# Side-chain changes in a minibinder against a DUF695 protein

The target is a DUF695 domain-containing protein from *Pedobacter*.

Target sequence: MIELDYFPDGADGVVYQVLQFRAGEPWRIFYAGELIWCMEKLDGLWYVKGKLSIPQELIEGIGGLIDQQHFNRFPMEIKIHWEAYLQEVIAQGDRQYLLVCKTGIDFERFERLFRAYIMNLVRDPWEICFRVYDAEMSEDFEVVVKGSELVY

Starting minibinder: MVVIQAKNLIRKLRGSSPRKRKSAAAMVSYIFDVAGLPIPEEDYIRLVSLDYRFFKARTEAERARVAGQMADILQRNLDAYARQ

This is the structural model for those sequences.
């Protein structure tokens, strides 16, 4: 599940929670804890799901927030860089990523390589946590990076 | 592969290590979303609520209790899969 906060321009104290429960599902837009509408991107354009009349400015503002997130591209960048080791890379937002390794890899060696290089792929200035699992999820490690520096 | 993965996550969720519990909680959705273990919609919605509660919890005791509930849902759906 991915969660974002959207703050409309010129609307002090207004915030929408923007959630995607599963990859590829429509985004759910909450206000004050209540689901107001869903939206999805089809052929490069954002559409409201359902019959509600939603101001186009909100649709474009929220769609723009989603479109600008580095988590749309960063999982693929990571997976390509370590294609020999990684089966999946999943964004859980702009601050947390899950990595699952392929079967048969040297997991301890991958940990050393990952810790040595991951900060060179990070473009975001905030703290990001990477949770890395072997294929069977029997072993795991965590790496935290901030501003292209390893925190631990 | 999904059976092995689910069993390992259940063990970590029910275990005593706060770090391993947190790591497993973050991975539960992968089992259903990517690895493809079948789950009824009502169970998935409950998992979303439990995930939110786990990461908002202020005490390790509450995190352990919520992780146990996540493990119960995972176990129930793993058991249903194994019977097919």
């Amino acid at each position: 599940m991915i969660e974002l906060d959207y703050f409309p321009d010129g609307a002090d104290g207004v915030v929408y929670q923007v959630l995607q429960f599963r990859a590829g599902e429509p985004w759910r837009i909450f206000y004050a804890g209540e689901l107001i509408w869903c939206m999805e991107k089809l052929d490069g354009l954002w559409y409201v799901k359902g019959k509600l009349s939603i101001p186009q400015e909100l649709i474009e503002g929220i769609g723009g927030l989603i479109d600008q997130q580095h988590f749309n591209r960063f999982p693929m960048e990571i997976k390509i860089h370590w294609e020999a080791y990684l089966q999946e890379v999943i964004a859980q937002g702009d601050r947390q990523y899950l990595l699952v390794c392929k079967t048969g890899i040297d997991f301890e060696r991958f940990e050393r390589l990952f810790r040595a290089y991951i900060m060179n792929l990070v473009r975001d200035p905030w703290e990001i946590c990477f949770r890395v699992y072997d294929a069977e999820m029997s072993e795991d490690f965590e790496v935290v990076v901030k501003g292209s520096e390893l925190v631990y | 592969m999904v059976v092995i993965q689910a069993k390992n996550l259940i063990r970590k969720l029910r275990g005593s290590s706060p770090r391993k519990r947190k790591s497993a909680a973050a991975m539960v959705s992968y089992i259903f979303d990517v690895a493809g273990l079948p789950i009824p919609e009502e169970d998935y919605i409950r998992l979303v609520s439990l995930d939110y509660r786990f990461f908002k919890a202020r005490t390790e005791a509450e995190r352990a209790r919520v992780a146990g509930q996540m493990a119960d849902i995972l176990q129930r759906n793993l058991d249903a899969y194994a019977r097919q």

All structures and binding effects described here are computed rather than measured.

## The helix faces and their margins

The first design combines N8D and V48I. The binder's Asn8, in helix 1, hydrogen-bonds to the backbone of target Glu136 and rests against Met137 and Ser138, while Val48, in helix 3, meets target Met1 and Phe21. With these mutations, the binder is predicted to bind far less readily than the starting design, which remains the current lead. No reliable complex emerges. Aspartate may be unwelcome beside an acidic loop, although the bulkier isoleucine could also contribute.

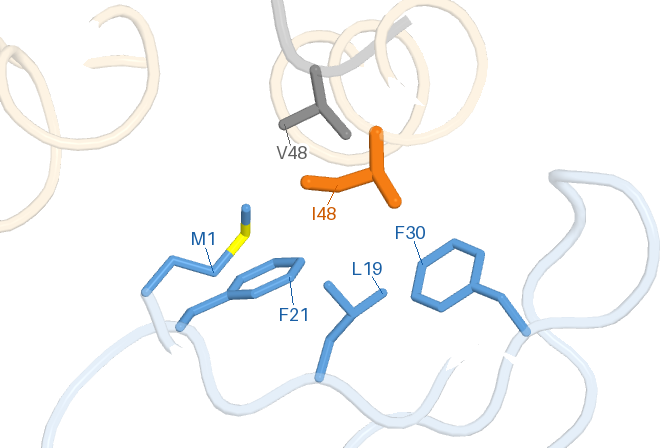
V48I beside target Met1, Leu19, Phe21 and Phe30, with the old side chain gray, the new one orange and target residues blue. Only one of the repeated predictions is pictured each time, with dashes for its possible hydrogen bonds; only those that persist from model to model count as bonds in the text.

K22R alters a helix 2 lysine that lies near the like charge of target Arg131. In this variant, predicted recognition of the target is intact. Arg22 finds no lasting partner and preserves the positive charge, which may explain the indifference. The current lead keeps lysine.

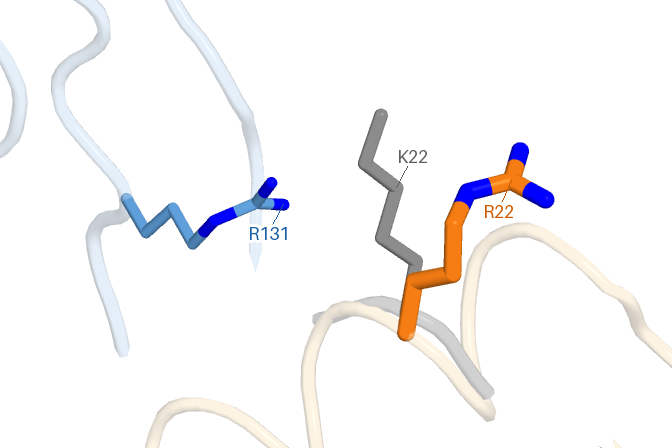
K22R beside target Arg131.

I4H and Q5K change neighbours in helix 1. Ile4 leans on target Glu136, and Gln5 hydrogen-bonds to the backbone of target Ala135 while touching Glu136 and Met137. Predicted binding goes down, and neither mutation is kept. The binder cannot be placed with confidence, so loss of the glutamine's hydrogen bond is only a possible cause.

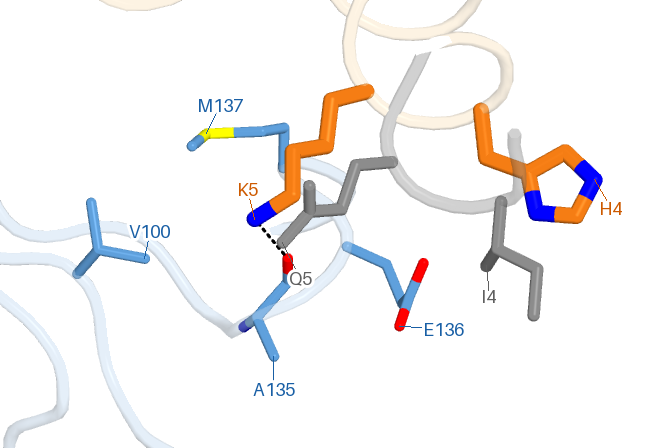
I4H and Q5K with target Val100, Ala135, Glu136 and Met137.

S29A removes the hydroxyl from a helix 2 serine that grazes target Gln92. In silico, affinity is on par with the current lead, which stands. Ala29 merely brushes target Met1, suggesting that neither small residue contributes much.

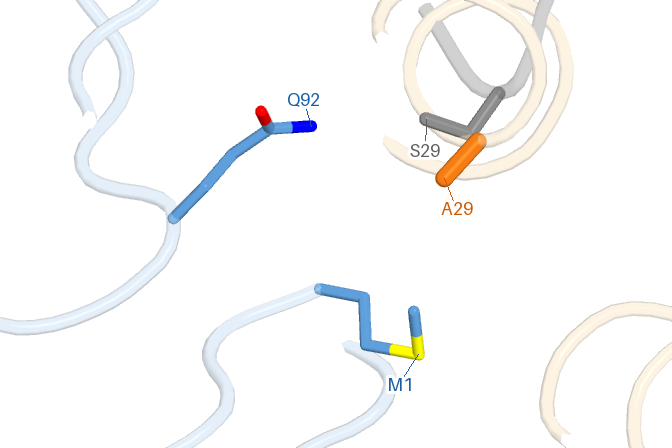
S29A with target Met1 and Gln92.

Y44W enlarges a helix 3 aromatic residue in marginal contact with target Phe21. The binder is expected to bind much as before. Trp44 lies against target Phe21 and Arg22, but more aromatic surface here apparently brings no net benefit, and tyrosine stays.

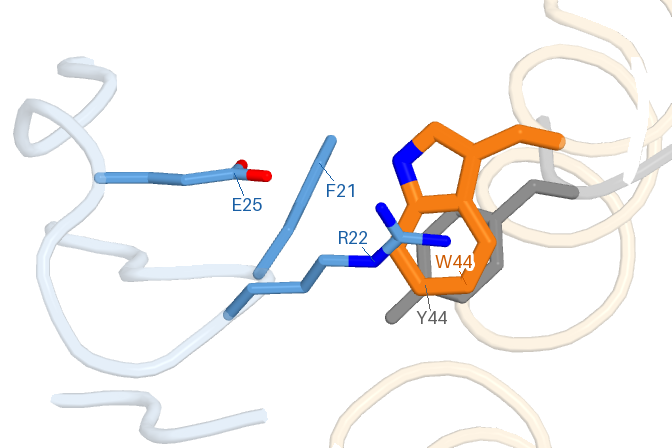
Y44W with target Phe21, Arg22 and Glu25.

The next design pairs K12R with Y30I. Lys12, in helix 1, forms a salt bridge with target Asp140 and hydrogen-bonds to the backbone of Met137 and Ser138. Tyr30, in helix 2, covers target Glu88, Ile90, Val100 and Met137. Modelled recognition is essentially unchanged, and the pair is not adopted. Arg12 retains the salt bridge and the Met137 bond, while Ile30 meets target Ile90 and Leu98. Each plausibly preserves enough of the original role, even though binder Asn8 loses touch with target Met137 and binder Ser23 loses a hydrogen bond to target Tyr133.

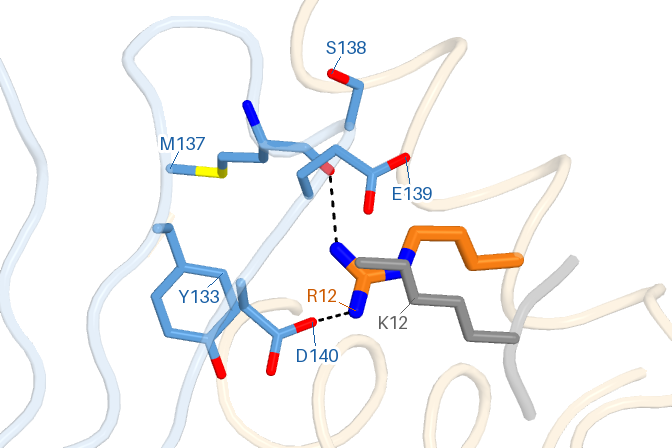
K12R with target Tyr133, Met137, Ser138, Glu139 and Asp140.

## The surface around target Phe21 and Arg28

D33T replaces a helix 2 aspartate that rests against target Arg22. Predicted binding goes up sharply, and this design becomes the current lead. Thr33 contacts target Phe21, and binder Val48 gains contact with target Phe30, although the binder's Ser23 side chain gives up its bond to target Tyr133. A neutral residue with a methyl group probably suits this aromatic surface better than a carboxylate, which is costly to strip of water.

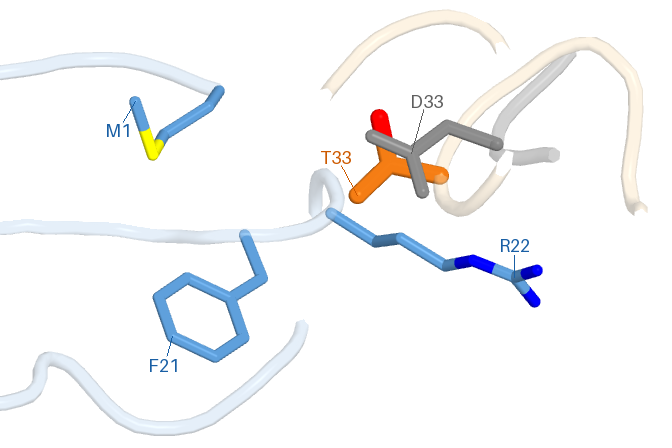
D33T with target Met1, Phe21 and Arg22.

E41D and I45L are conservative mutations in helix 3, where Glu41 forms a salt bridge with target Arg28 and Ile45 skims target Phe30 and Leu35. Computed affinity declines relative to the current lead, so both are dropped. Neither new residue holds a steady contact, and binder Ala26 parts from target Arg131. Aspartate may be too short to reach Arg28, though its effect cannot be separated from that of leucine's different branching.

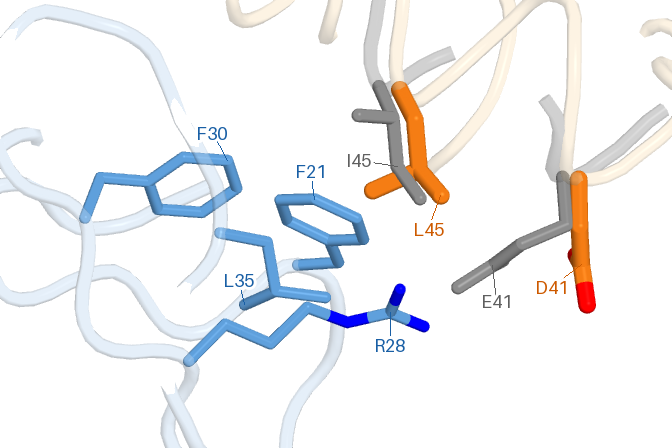
E41D and I45L with target Phe21, Arg28, Phe30 and Leu35.

## The Met137 loop and the target's amino terminus

L9Y puts an aromatic ring in place of the helix 1 leucine that sits against target Met137. The binder is predicted to bind far less readily, and leucine is retained. There is no dependable bound arrangement to inspect, but tyrosine is plausibly too large or too polar for this site.

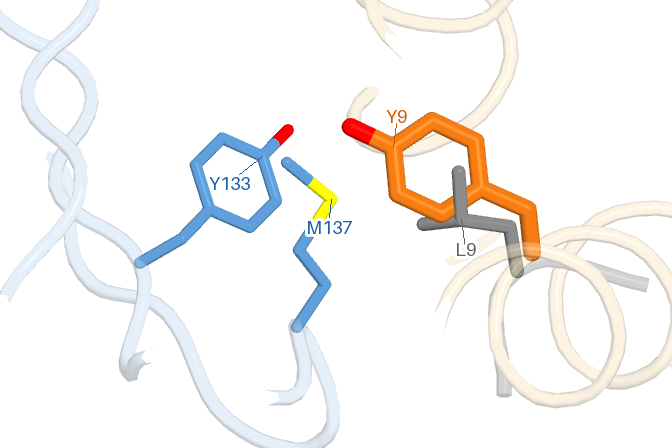
L9Y with target Tyr133 and Met137.

N8F replaces the asparagine that hydrogen-bonds to the backbone of target Glu136. Predicted recognition is poorer, and the current lead stands. Phe8 spreads over target Glu136, Met137 and Ser138, and binder Tyr52 gains contact with target Gly33, but the hydrogen bond is gone. Nonpolar contact seems an inadequate substitute for an amide that pairs with exposed backbone.

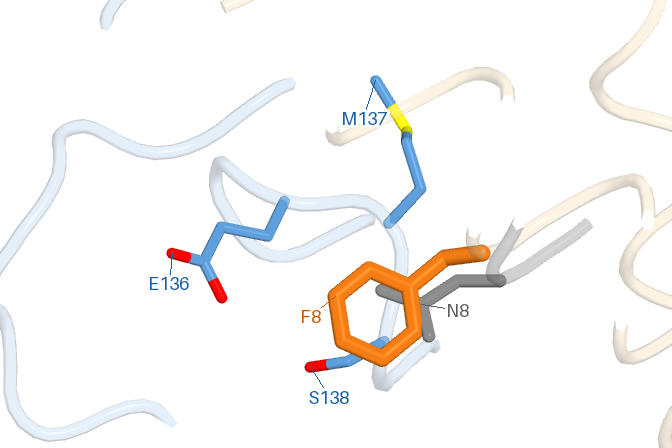
N8F with target Glu136, Met137 and Ser138.

F32L is tested together with D51N. Phe32, in helix 2, has no persistent target contact, and Asp51, in helix 3, lies near the like charge of target Glu3. Modelled binding drops steeply, and both mutations are discarded. No trustworthy complex results, and the earlier contacts do not explain the loss, since removing a repulsion would be expected to help. Either original residue might support the binder's own fold.

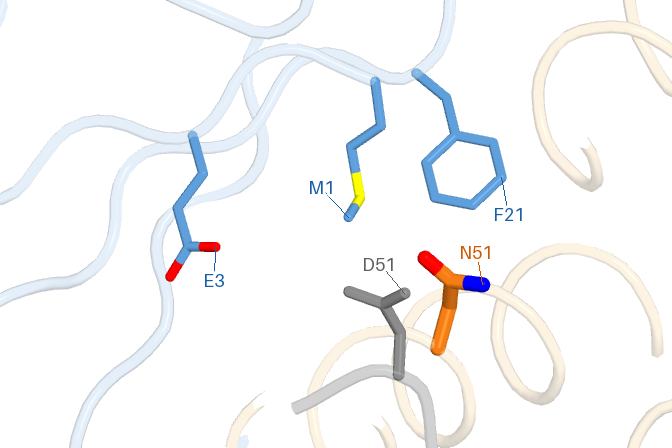
D51N with target Met1, Glu3 and Phe21.

Q5M exchanges the glutamine bonded to the backbone of target Ala135 for a nonpolar residue of similar length. In silico, affinity falls far below that of the current lead, which keeps Gln5. The binder's placement becomes uncertain, as it does in the design containing Q5K. Both results suggest that this position needs the amide as well as the reach.

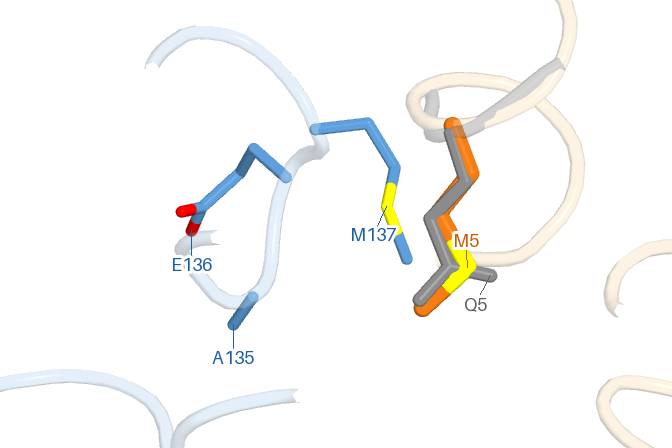
Q5M with target Ala135, Glu136 and Met137.

## The target's strands and adjoining loops

M27V and S29W redistribute bulk along helix 2. Met27 lies against target Leu98, Tyr133 and Met137, and Ser29 touches target Met1 in the current lead. The binder is expected to bind about as readily as before, and the pair is not carried forward. Val27 keeps the methionine's partners, Trp29 reaches target Ile90, Gln92 and Leu98, and binder Tyr30 also gains Leu98. Either the added contact is worth little or the mutations offset one another.

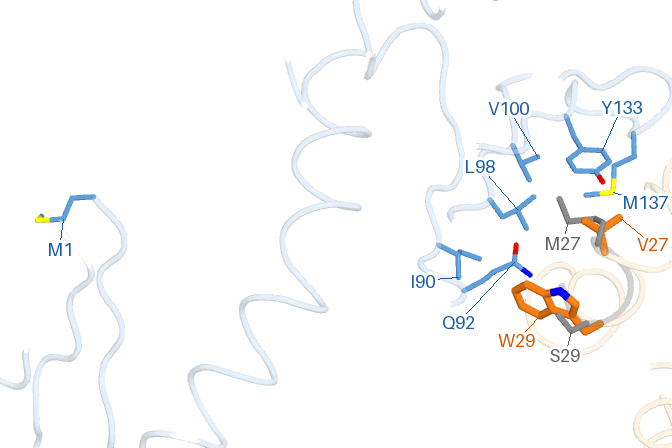
M27V and S29W with target Met1, Ile90, Gln92, Leu98, Tyr133 and Met137.

M27A shortens the same methionine further, while Y44Q replaces the tyrosine resting on target Phe21. Predicted recognition is far better, and both mutations join D33T in the current lead. Ala27 still touches target Tyr133 and Met137, while binder Tyr30 takes over the contact with Leu98. Gln44 stays against target Phe21 and adds a hydrogen bond to Arg22. Elsewhere, binder Phe32 meets Phe21, and binder Ser49 bonds to the backbone of target Gly33. The smaller residues may let the helices seat more closely, with glutamine supplying a bond seen with neither tyrosine nor tryptophan, but neither mutation can be credited alone.

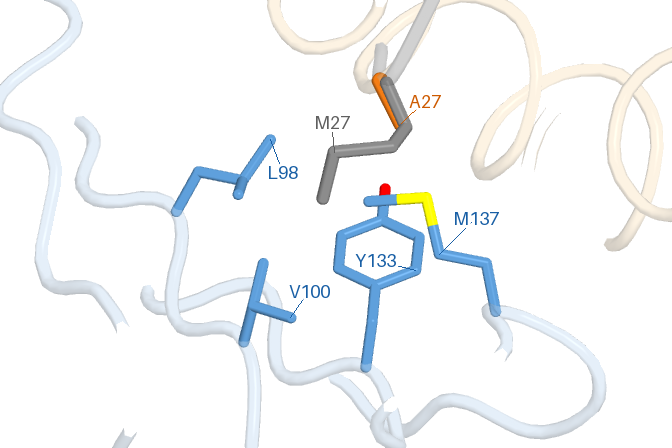
M27A with target Leu98, Val100, Tyr133 and Met137.

Y52I and F55K lie further along helix 3. Tyr52 contacts target Gln17, Ala32 and Gly33, whereas Phe55 has no stable partner on the target. Computed binding goes up, and the current lead takes on both mutations. Ile52 fits against target Gln17, Phe30 and Gly33, Lys55 forms a salt bridge with target Glu3, and binder Ile45 gains contact with target Phe21. The benefit could come from snugger hydrophobic packing, from the new charge pair, or from both.

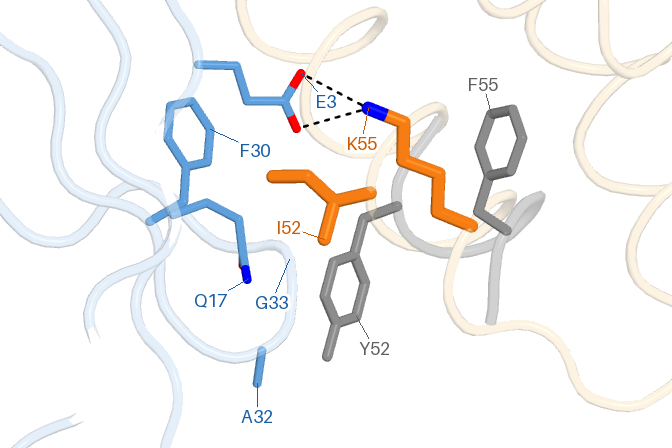
Y52I and F55K with target Glu3, Gln17, Phe30, Ala32 and Gly33.

I45E introduces a charge where Ile45 meets target Phe21, Phe30 and Leu35, and I52Y restores tyrosine where Ile52 meets target Gln17, Phe30 and Gly33. In silico, affinity declines relative to the current lead, which keeps both isoleucines. Glu45 forms a salt bridge with target Arg28 but remains among the same nonpolar neighbours. Tyr52 trades target Phe30 for Ala32, and binder Asn8 regains target Met137. Partial burial of a carboxylate, the lost Phe30 contact, or both may outweigh the salt bridge.

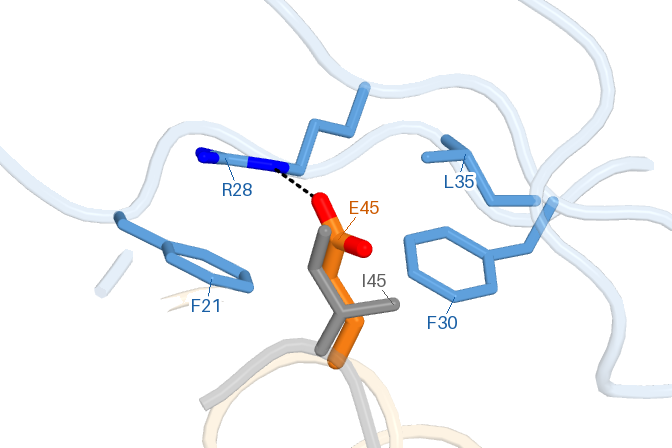
I45E with target Phe21, Arg28, Phe30 and Leu35.

S23V and Y30F each remove a hydroxyl from helix 2. Ser23 hydrogen-bonds to target Asp140 through its side chain and to Tyr133 through its backbone, while Tyr30 spans target Glu88, Ile90, Leu98, Val100 and Met137. The binder is predicted to bind far less readily, and the pair is rejected. Val23 keeps the backbone bond but cannot donate one to Asp140, and Phe30 of the binder loses target Ile90 and Leu98. Other contacts shift too: binder Leu9 and Ala24 engage target Tyr133, while binder Lys12, Ala27 and Val34 lose packing against target Ser138, Met137 and Ile90, respectively. This suggests a less favourable seating, which either mutation could cause.

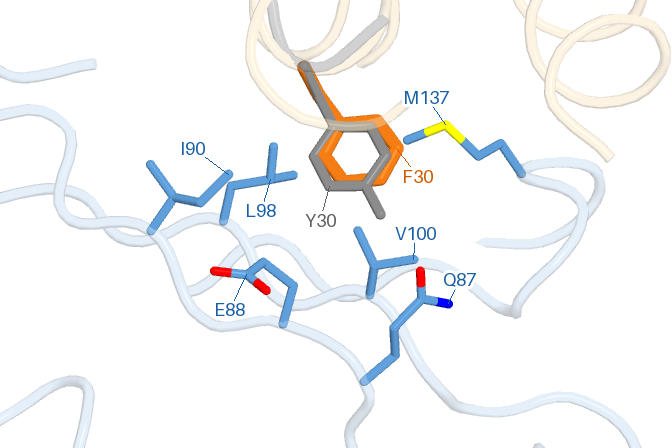
Y30F with target Gln87, Glu88, Ile90, Leu98, Val100 and Met137.

## The interface as a whole

The best design overall carries M27A, D33T, Y44Q, Y52I and F55K. It is predicted to bind far better than the starting design, and its interface is modelled with confidence.

Final sequence: MVVIQAKNLIRKLRGSSPRKRKSAAAAVSYIFTVAGLPIPEEDQIRLVSLDIRFKKARTEAERARVAGQMADILQRNLDAYARQ

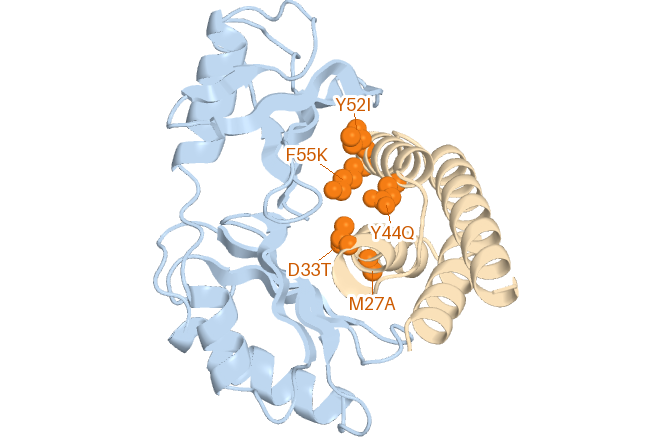
The final complex, with the target pale blue, the binder pale orange and the side chains that differ from the start as orange spheres.

Along target residues Ala135 to Asp140, the predictions favour binder side chains that make specific polar contacts. These are amides at positions 5 and 8 for the loop backbone, and a basic residue at 12 for Asp140, which binder Arg19 and Ser23 also engage. Leucine at position 9 suits target Met137. Over the neighbouring strands, the preferred combination is a small residue at 27 and tyrosine at 30, although isoleucine at 30 is tolerated alongside K12R.

Around target Phe21 and Phe30, the predictions favour neutral threonine at binder position 33, the only gain traced to a single mutation, together with glutamine at 44 and branched aliphatic residues at 45, 48 and 52. Complementary charges border this patch, with binder Glu41 facing target Arg28 and binder Lys55 facing target Glu3.

The predictions argue against replacing the helix 1 amides with hydrophobic residues or placing tyrosine at position 9. Paired mutations also counsel caution about shortening Glu41, charging position 45, removing the hydroxyls at 23 and 30, or altering Phe32 and Asp51. Added bulk, such as tryptophan at 29 or 44, brings no predicted advantage in these designs. The modelled interface favours compact side chains on the hydrophobic surfaces, with hydrogen bonds and salt bridges around their edges.